Engineer: The target is the putative pre-16S rRNA nuclease of Mycoplasma pneumoniae: MQYILGIDFGLKRIGTALVNTIDRFPSPFRVFAVQNNLQQAVNTLFKDLKQAGYELVQIVIGFPHFHYQSSIQVSIHKFVELIKTRFNVPVTLIDESGTTSEVKANLQELGLKNRTFKKAKDTLAATLILERFLNQQKPN

The starting design is a 64-residue minibinder: MHVSLDTLMLVMFTVVAQEHLDVTSPREKEELKEYFEKFWRRYGRRLSRRVRRQVQRLYDEAIG

Predicted complex (target, then binder):
């Protein structure tokens, strides 16, 4: 069974989701703490995916739209290179503009505890990144 | 721009299940189990068959 991995990159946490290439329903996977070691976070992600038996054919990473370069843009480019090196599959960047506000609004309606809210935010963002990617690729 | 109830609940249940696996305190584990079950009682019947099965699998693997 082949999968596509969706990633919501952040400086502190990395949210992830998976969709198999047969079904069209993205599901959340895990949140990974960066802890000032991006290489270690990438290595942990790789290990967890292999241990769970997921075979990837593509990785999709959300990319925030900025008019100016920022520290997150520098960090996301480094992250993309680490991912390409570790996984050896195609990597696609997708615009995630507007996703943060939509995610926050939907989760606030549930009244989640703070700890749950933070992790749900990251994994929902990754899930929506995959949904956006799939919608762009499907002919109607 | 609409996020379905299915997606919201699957995300929430997945996060709670993962928190249950991560904590070591029996008290925290019981609190997360009750939290999962509370949301299941409130929302479970409104979820699609696919998501309900995924949530039940999450419970069995992480909490049960």
């Amino acid at each position: 069974m082949q999968y596509i991995l969706g990633i919501d990159f952040g400086l502190k946490r990395i949210g992830t989701a998976l969709v198999n290439t047969i079904d069209r329903f993205p599901s959340p996977f895990r949140v990974f703490a960066v802890q000032n070691n991006l290489q270690q976070a990438v290595n942990t992600l790789f290990k967890d995916l292999k241990q769970a038996g997921y075979e990837l054919v593509q990785i999709v990473i959300g990319f925030p739209h900025f008019h100016y370069q920022s520290s997150i843009q520098v960090s996301i480019h480094k992250f993309v290179e680490l991912i390409k090196t570790r996984f050896n599959v195609p990597v696609t960047l997708i615009d995630e503009s507007g996703t943060t506000s939509e995610v926050k609004a939907n989760l606030q309606e549930l009244g989640l505890k703070n700890r749950t809210f933070k992790k749900a935010k990251d994994t929902l963002a990754a899930t929506l990144i995959l949904e956006r990617f799939l919608n762009q690729q499907k002919p109607n | 721009m609409h996020v379905s109830l299915d997606t919201l609940m699957l995300v929430m249940f997945t996060v709670v299940a993962q928190e249950h696996l991560d904590v070591t305190s029996p008290r925290e584990k019981e609190e997360l189990k009750e939290y999962f079950e509370k949301f299941w009682r409130r929302y479970g019947r409104r979820l699609s068959r696919r998501v309900r099965r995924q949530v039940q699998r999450l419970y069995d693997e992480a909490i049960g």

Where do they meet?

Analyst: The binder's first helix lies between a helical face of the target, including Leu110, Lys119 and Leu124, and the target's loop and strand from Phe25 to Arg30. Every structure here is computed, and each effect on binding comes from a calculation rather than an experiment.

Engineer: What happens with Val3Ile and His20Gly in the binder?

Analyst: Binding is predicted to be much weaker, with no reliable placement on the target. Val3, in the opening loop, had nestled against target Glu102, Asn106 and Leu128, while His20 had no lasting contact. Isoleucine may crowd that spot, or glycine may loosen the first helix.

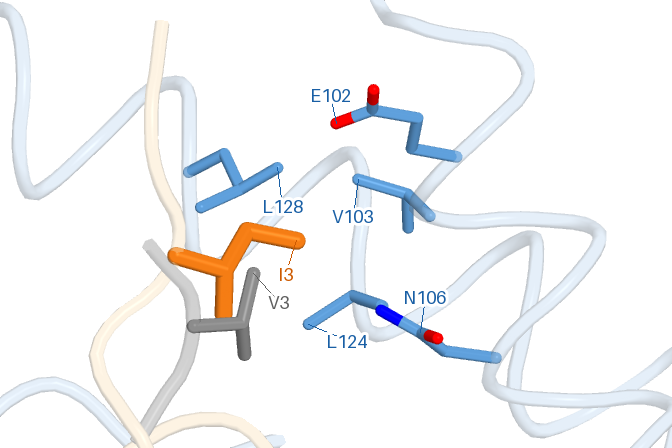
Val3Ile near target Glu102, Asn106 and Leu128, with the old side chain gray, the new orange and target residues blue. These views use one predicted model apiece and draw its polar contacts as dashes; the text counts only contacts that most of the models share.

Engineer: And Val3Leu with Arg50Ser?

Analyst: That comes out far behind in the prediction, again without a trustworthy pose. Position 3 may dislike extra bulk, but the design also removes the third-helix arginine that lay against target Phe25.

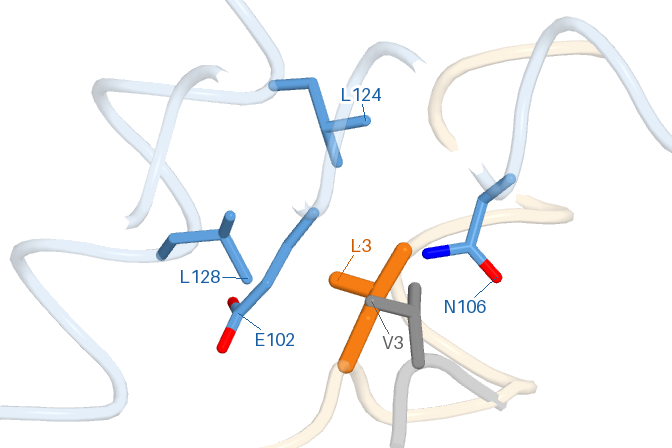
Val3Leu beside target Glu102, Asn106 and Leu128.

Engineer: What about Met1Glu and Leu10Ile?

Analyst: They are predicted to destabilize the complex greatly, leaving its arrangement uncertain. Met1 only grazed target Glu102, whereas Leu10 rested on target Phe25, Ser27 and Pro28. Isoleucine, branching nearer the backbone, may fit poorly, or the new glutamate may repel Glu102.

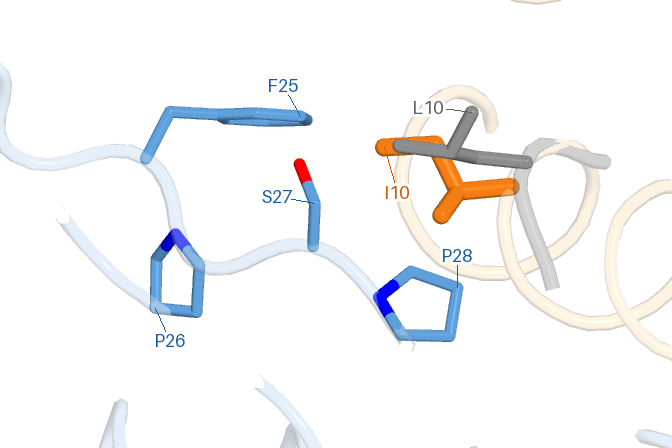
Leu10Ile laid onto the earlier pose, near target Phe25, Ser27 and Pro28.

Engineer: How do Met12Val and Glu31Asp fare?

Analyst: This design is predicted to bind more tightly and becomes the template for further edits. Val12 touches target Leu112 as methionine did, and position 31, in the second helix, has no steady partner either way. The contacts don't explain the gain.

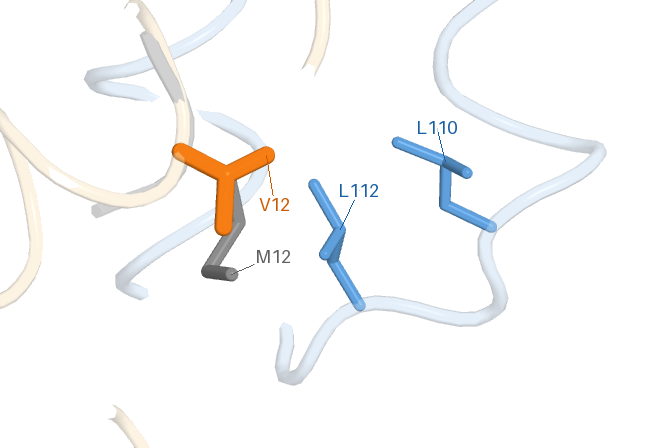
Met12Val beside target Leu110 and Leu112.

Engineer: And Leu8Asp with Arg50Pro?

Analyst: The pair is predicted to be very harmful, and no dependable pose emerges. Leu8, in the first helix, lay against target Asn106, and Arg50 against target Phe25. Burying aspartate's charge could be costly, and proline could distort the third helix.

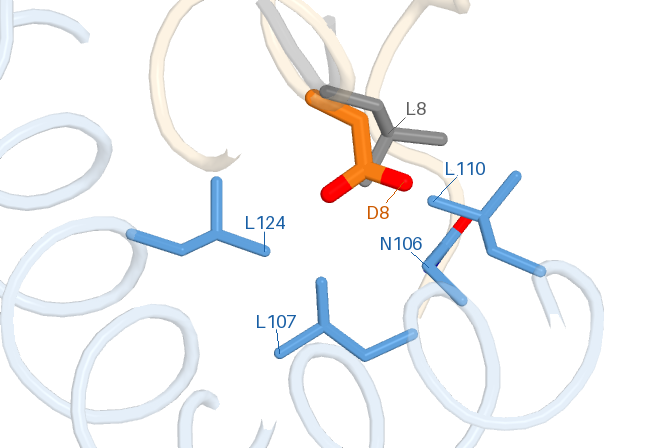
Leu8Asp laid onto the earlier pose, near target Asn106, Leu107 and Leu110.

Engineer: What about Met1Ser and Tyr35Thr?

Analyst: They come out ahead in the prediction, and both join the template. Met1 had come to rest on target Glu102 with a backbone hydrogen bond; serine only brushes it. Thr35 gives up tyrosine's packing on target Lys113 and Thr116 and its hydrogen bond to the Lys113 backbone. Meanwhile, binder Leu8 gains target Leu107 and Leu110, and binder Val11 gains target Thr123, though binder Met9 leaves Leu110. Better seating of the first helix may outweigh the losses, but neither edit can be credited alone.

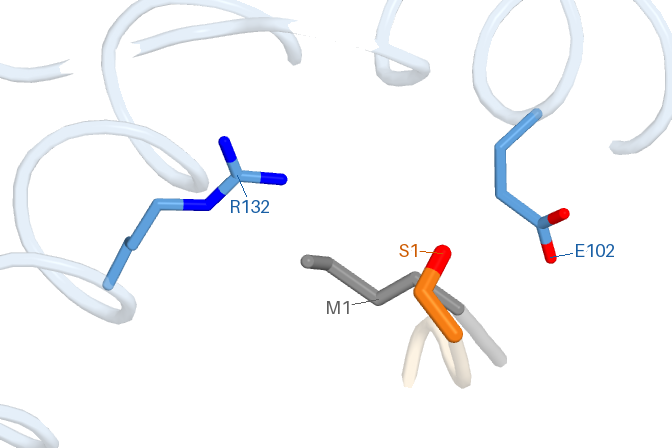
Met1Ser near target Glu102 and Arg132.

Engineer: What do Leu8Met and Asp22Tyr do?

Analyst: The design is predicted to bind more weakly than the template. Met8 keeps target Asn106 and Leu110 but misses Leu107, and Tyr22 cannot replace aspartate's salt bridge to target Lys119. Binder Glu19 pairs with that lysine instead, abandoning target Thr116. Any of those losses could matter.

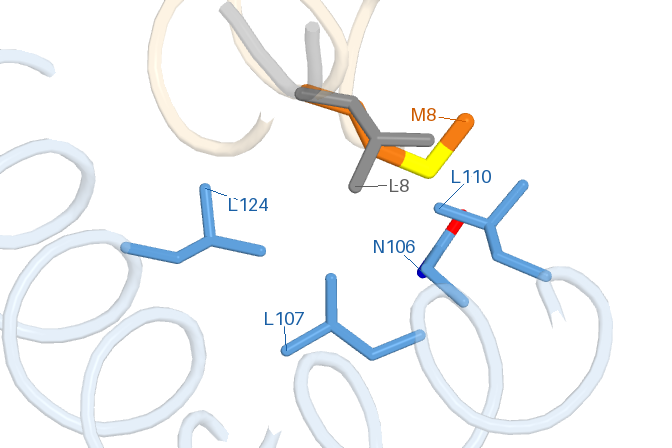
Leu8Met beside target Asn106, Leu107 and Leu110.

Engineer: And Gln18Arg with Asp22His?

Analyst: Together they are predicted to destabilize the complex. Arg18 keeps glutamine's hydrogen bond to the backbone of target Phe29 and adds packing there, but brings positive charge near target Arg30. His22 loses the bridge to target Lys119, which binder Glu19 again takes up. Poorer charge matching is a plausible cause.

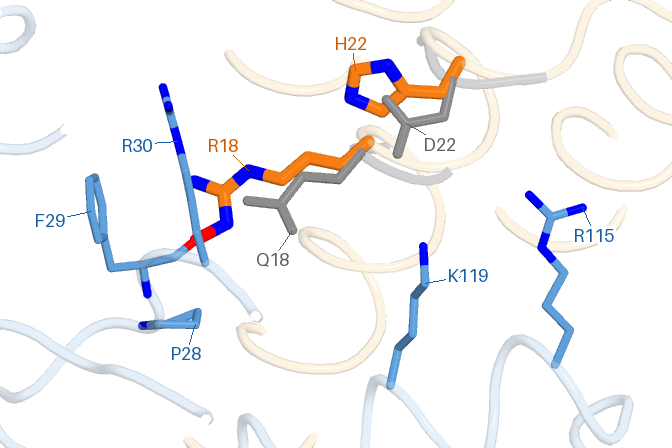
Gln18Arg and Asp22His near target Phe29, Arg30 and Lys119.

Engineer: Suppose Asp22His comes with Thr14Ile instead?

Analyst: Predicted binding is far weaker, and the pose is unresolved. Besides removing the aspartate that paired with target Lys119, this enlarges a first-helix residue that sat on target Pro28. The previous design kept its pose with His22, so crowding by isoleucine is a reasonable suspicion.

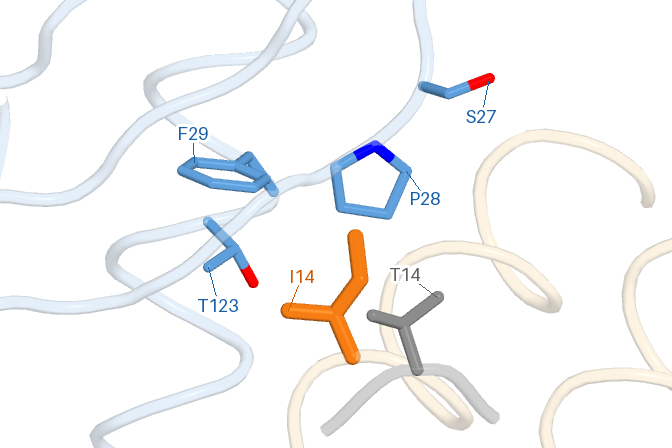
Thr14Ile laid onto the earlier pose, near target Pro28, Phe29 and Thr123.

Engineer: How about Glu19Ser and Asp31Leu?

Analyst: That design falls behind in the prediction. Glu19 formed a salt bridge with target Arg115, hydrogen-bonded to target Thr116 and leaned on target Lys119. The short, neutral serine merely skims Lys119. Position 31 loses only a glancing touch on target Lys113, making the missing glutamate the likelier explanation.

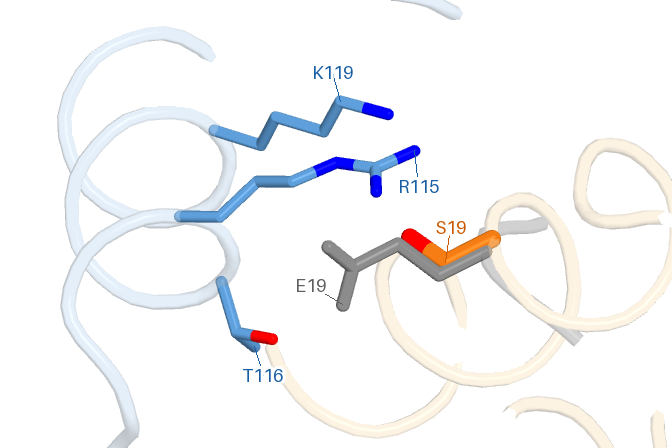
Glu19Ser beside target Arg115, Thr116 and Lys119.

Engineer: And Ser1Gln with His20Tyr?

Analyst: These are predicted to be harmless but no real help, so the template stays. Where serine hardly reached the target, Gln1 makes a backbone hydrogen bond with its Glu102, touches its Leu128 and hydrogen-bonds to its Arg132. Position 20 still lacks a steady partner. The contacts don't explain why nothing is gained.

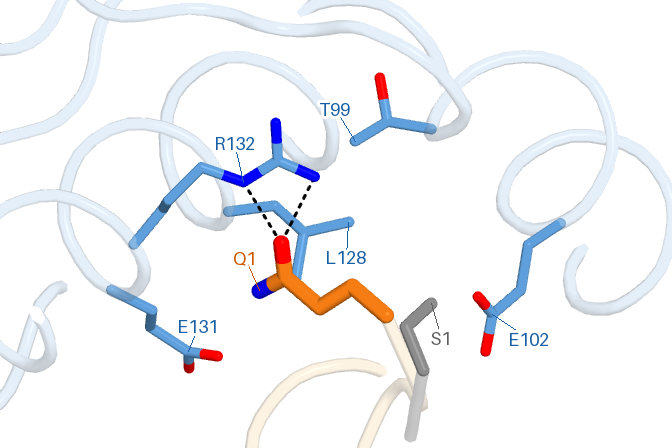
Ser1Gln near target Glu102, Leu128 and Arg132.

Engineer: What happens with Glu19Leu and Asp22Ile?

Analyst: They are predicted to destabilize the complex severely. Both salt bridges, to target Arg115 and Lys119, disappear with the hydrogen bond to target Thr116. The binder shifts, and its Val3, Leu8 and Leu10 each lose some packing. Hydrophobic side chains cannot complement this positive patch, which may help position the whole helix.

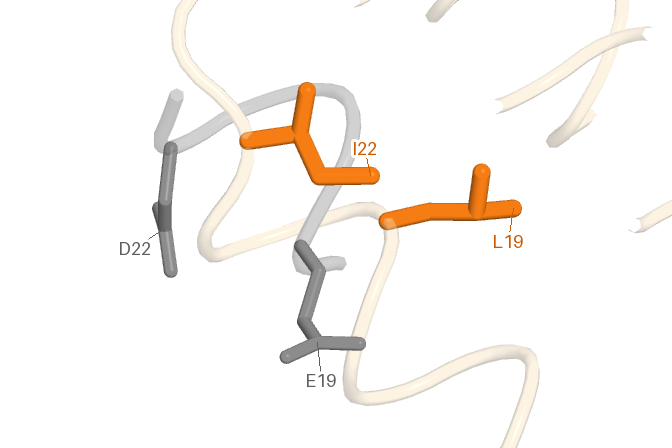
Glu19Leu and Asp22Ile, with the old binder laid onto the new pose.

Engineer: What about Leu8Val and Arg50Ile?

Analyst: This design is expected to bind more weakly. Val8 still meets target Asn106 but not Leu107 or Leu110, and Ile50 loses target Phe25. Both replacements may simply be too short.

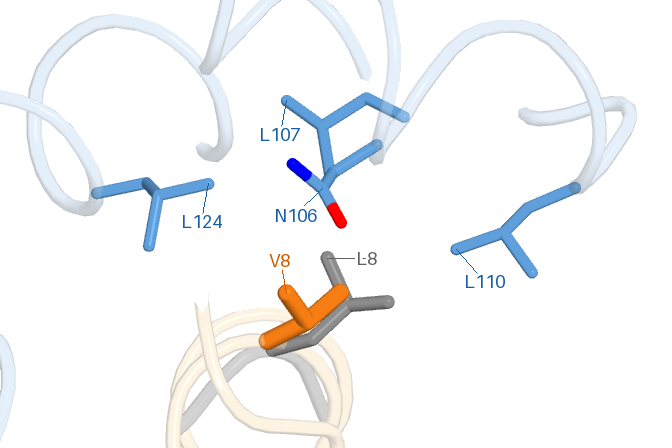
Leu8Val beside target Asn106, Leu107 and Leu110.

Engineer: And Ser1Gln with Glu34Ala?

Analyst: It comes out about level in the prediction, and neither edit is kept. Gln1 again reaches target Leu128 and Arg132, now hydrogen-bonding to the Leu128 backbone, while binder Val3 loses target Asn106. Position 34 has no lasting contact before or after. Extra bonds from a possibly mobile chain end may be worth little.

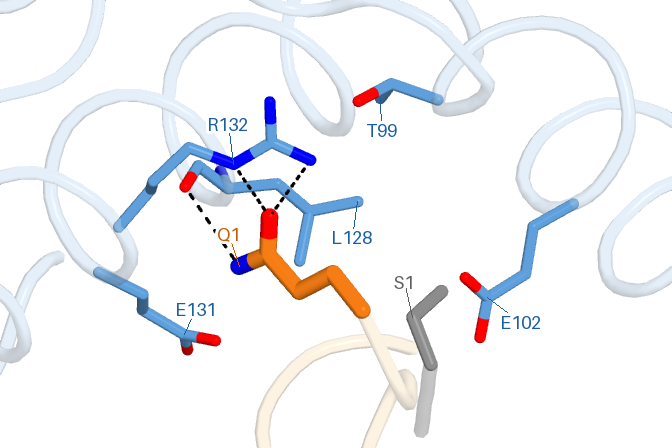
Ser1Gln beside target Leu128, Glu131 and Arg132.

Engineer: How do Leu10Val and Arg50Met fare?

Analyst: The combination is predicted to be harmful. Met50 retains the contact with target Phe25, but Val10 trades target Ser27 and Pro28 for that same ring. Binder Val11 loses target Thr123, while binder Met9 regains target Leu110. The smaller valine may seat the helix less well.

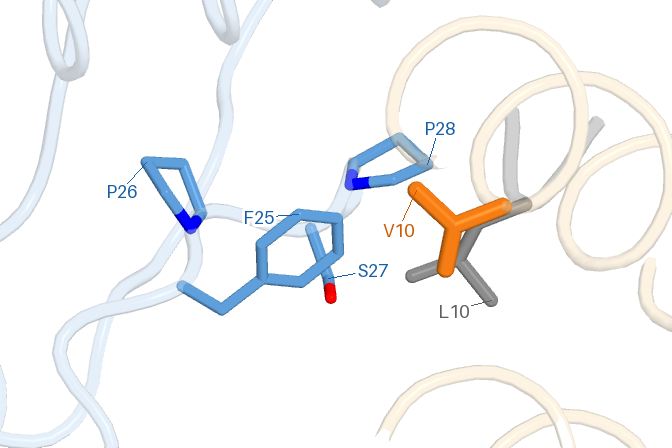
Leu10Val near target Phe25, Ser27 and Pro28.

Engineer: And Glu19Gln with Arg50Glu?

Analyst: They come out behind in the prediction. Gln19 preserves the hydrogen bond to target Thr116 but loses the salt bridge to target Arg115 and the packing on target Lys119. That suggests charge matters at 19, although Glu50 also lets go of target Phe25.

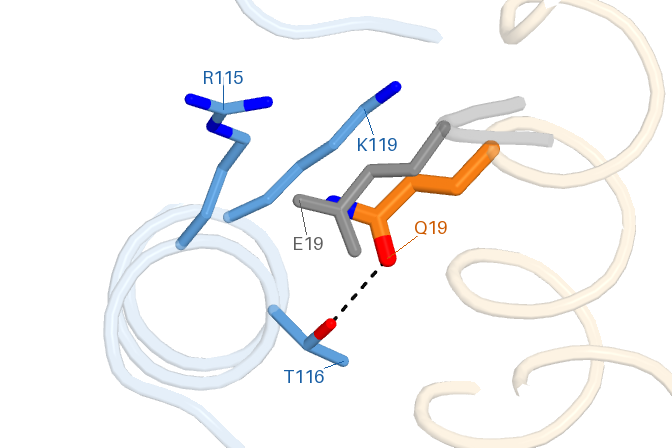
Glu19Gln beside target Arg115, Thr116 and Lys119.

Engineer: Which design is best overall?

Analyst: The template carrying Met1Ser, Met12Val, Glu31Asp and Tyr35Thr. It is predicted to bind much more tightly than the start, with a confidently modelled interface: SHVSLDTLMLVVFTVVAQEHLDVTSPREKEDLKETFEKFWRRYGRRLSRRVRRQVQRLYDEAIG

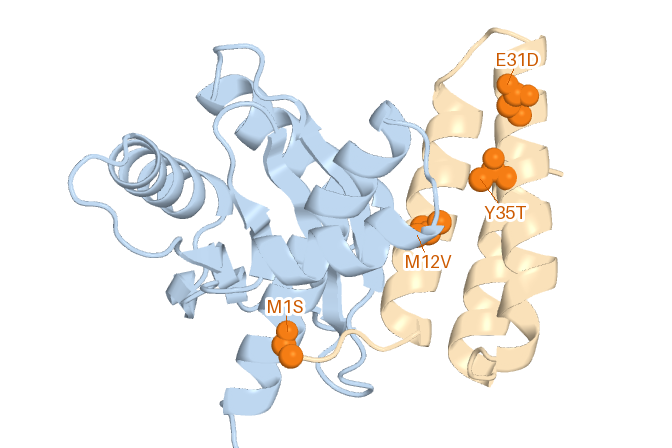
The final complex, with the target pale blue, the binder pale orange and side chains changed from the start as orange spheres.

Engineer: So what does this target want from a binder?

Analyst: The predictions favor a closely fitting hydrophobic helix with acidic residues toward one end. Binder Leu8, Val11, Val12 and Val15 cover the target's helical face and adjoining loop, while binder Leu10 and Thr14 rest on target Pro28. Binder Gln18 hydrogen-bonds to the target's strand without adding positive charge, and binder Glu19 and Asp22 pair with target Arg115 and Lys119. At the edges, they favor a compact valine at binder position 3 and a long side chain at 50 that reaches target Phe25.

Because the edits come in pairs, individual preferences remain inferences. Still, the predictions argue against enlarging binder positions 3 or 14, replacing the leucines at 8 or 10, neutralizing 19 or 22, or putting glycine or proline into the helices.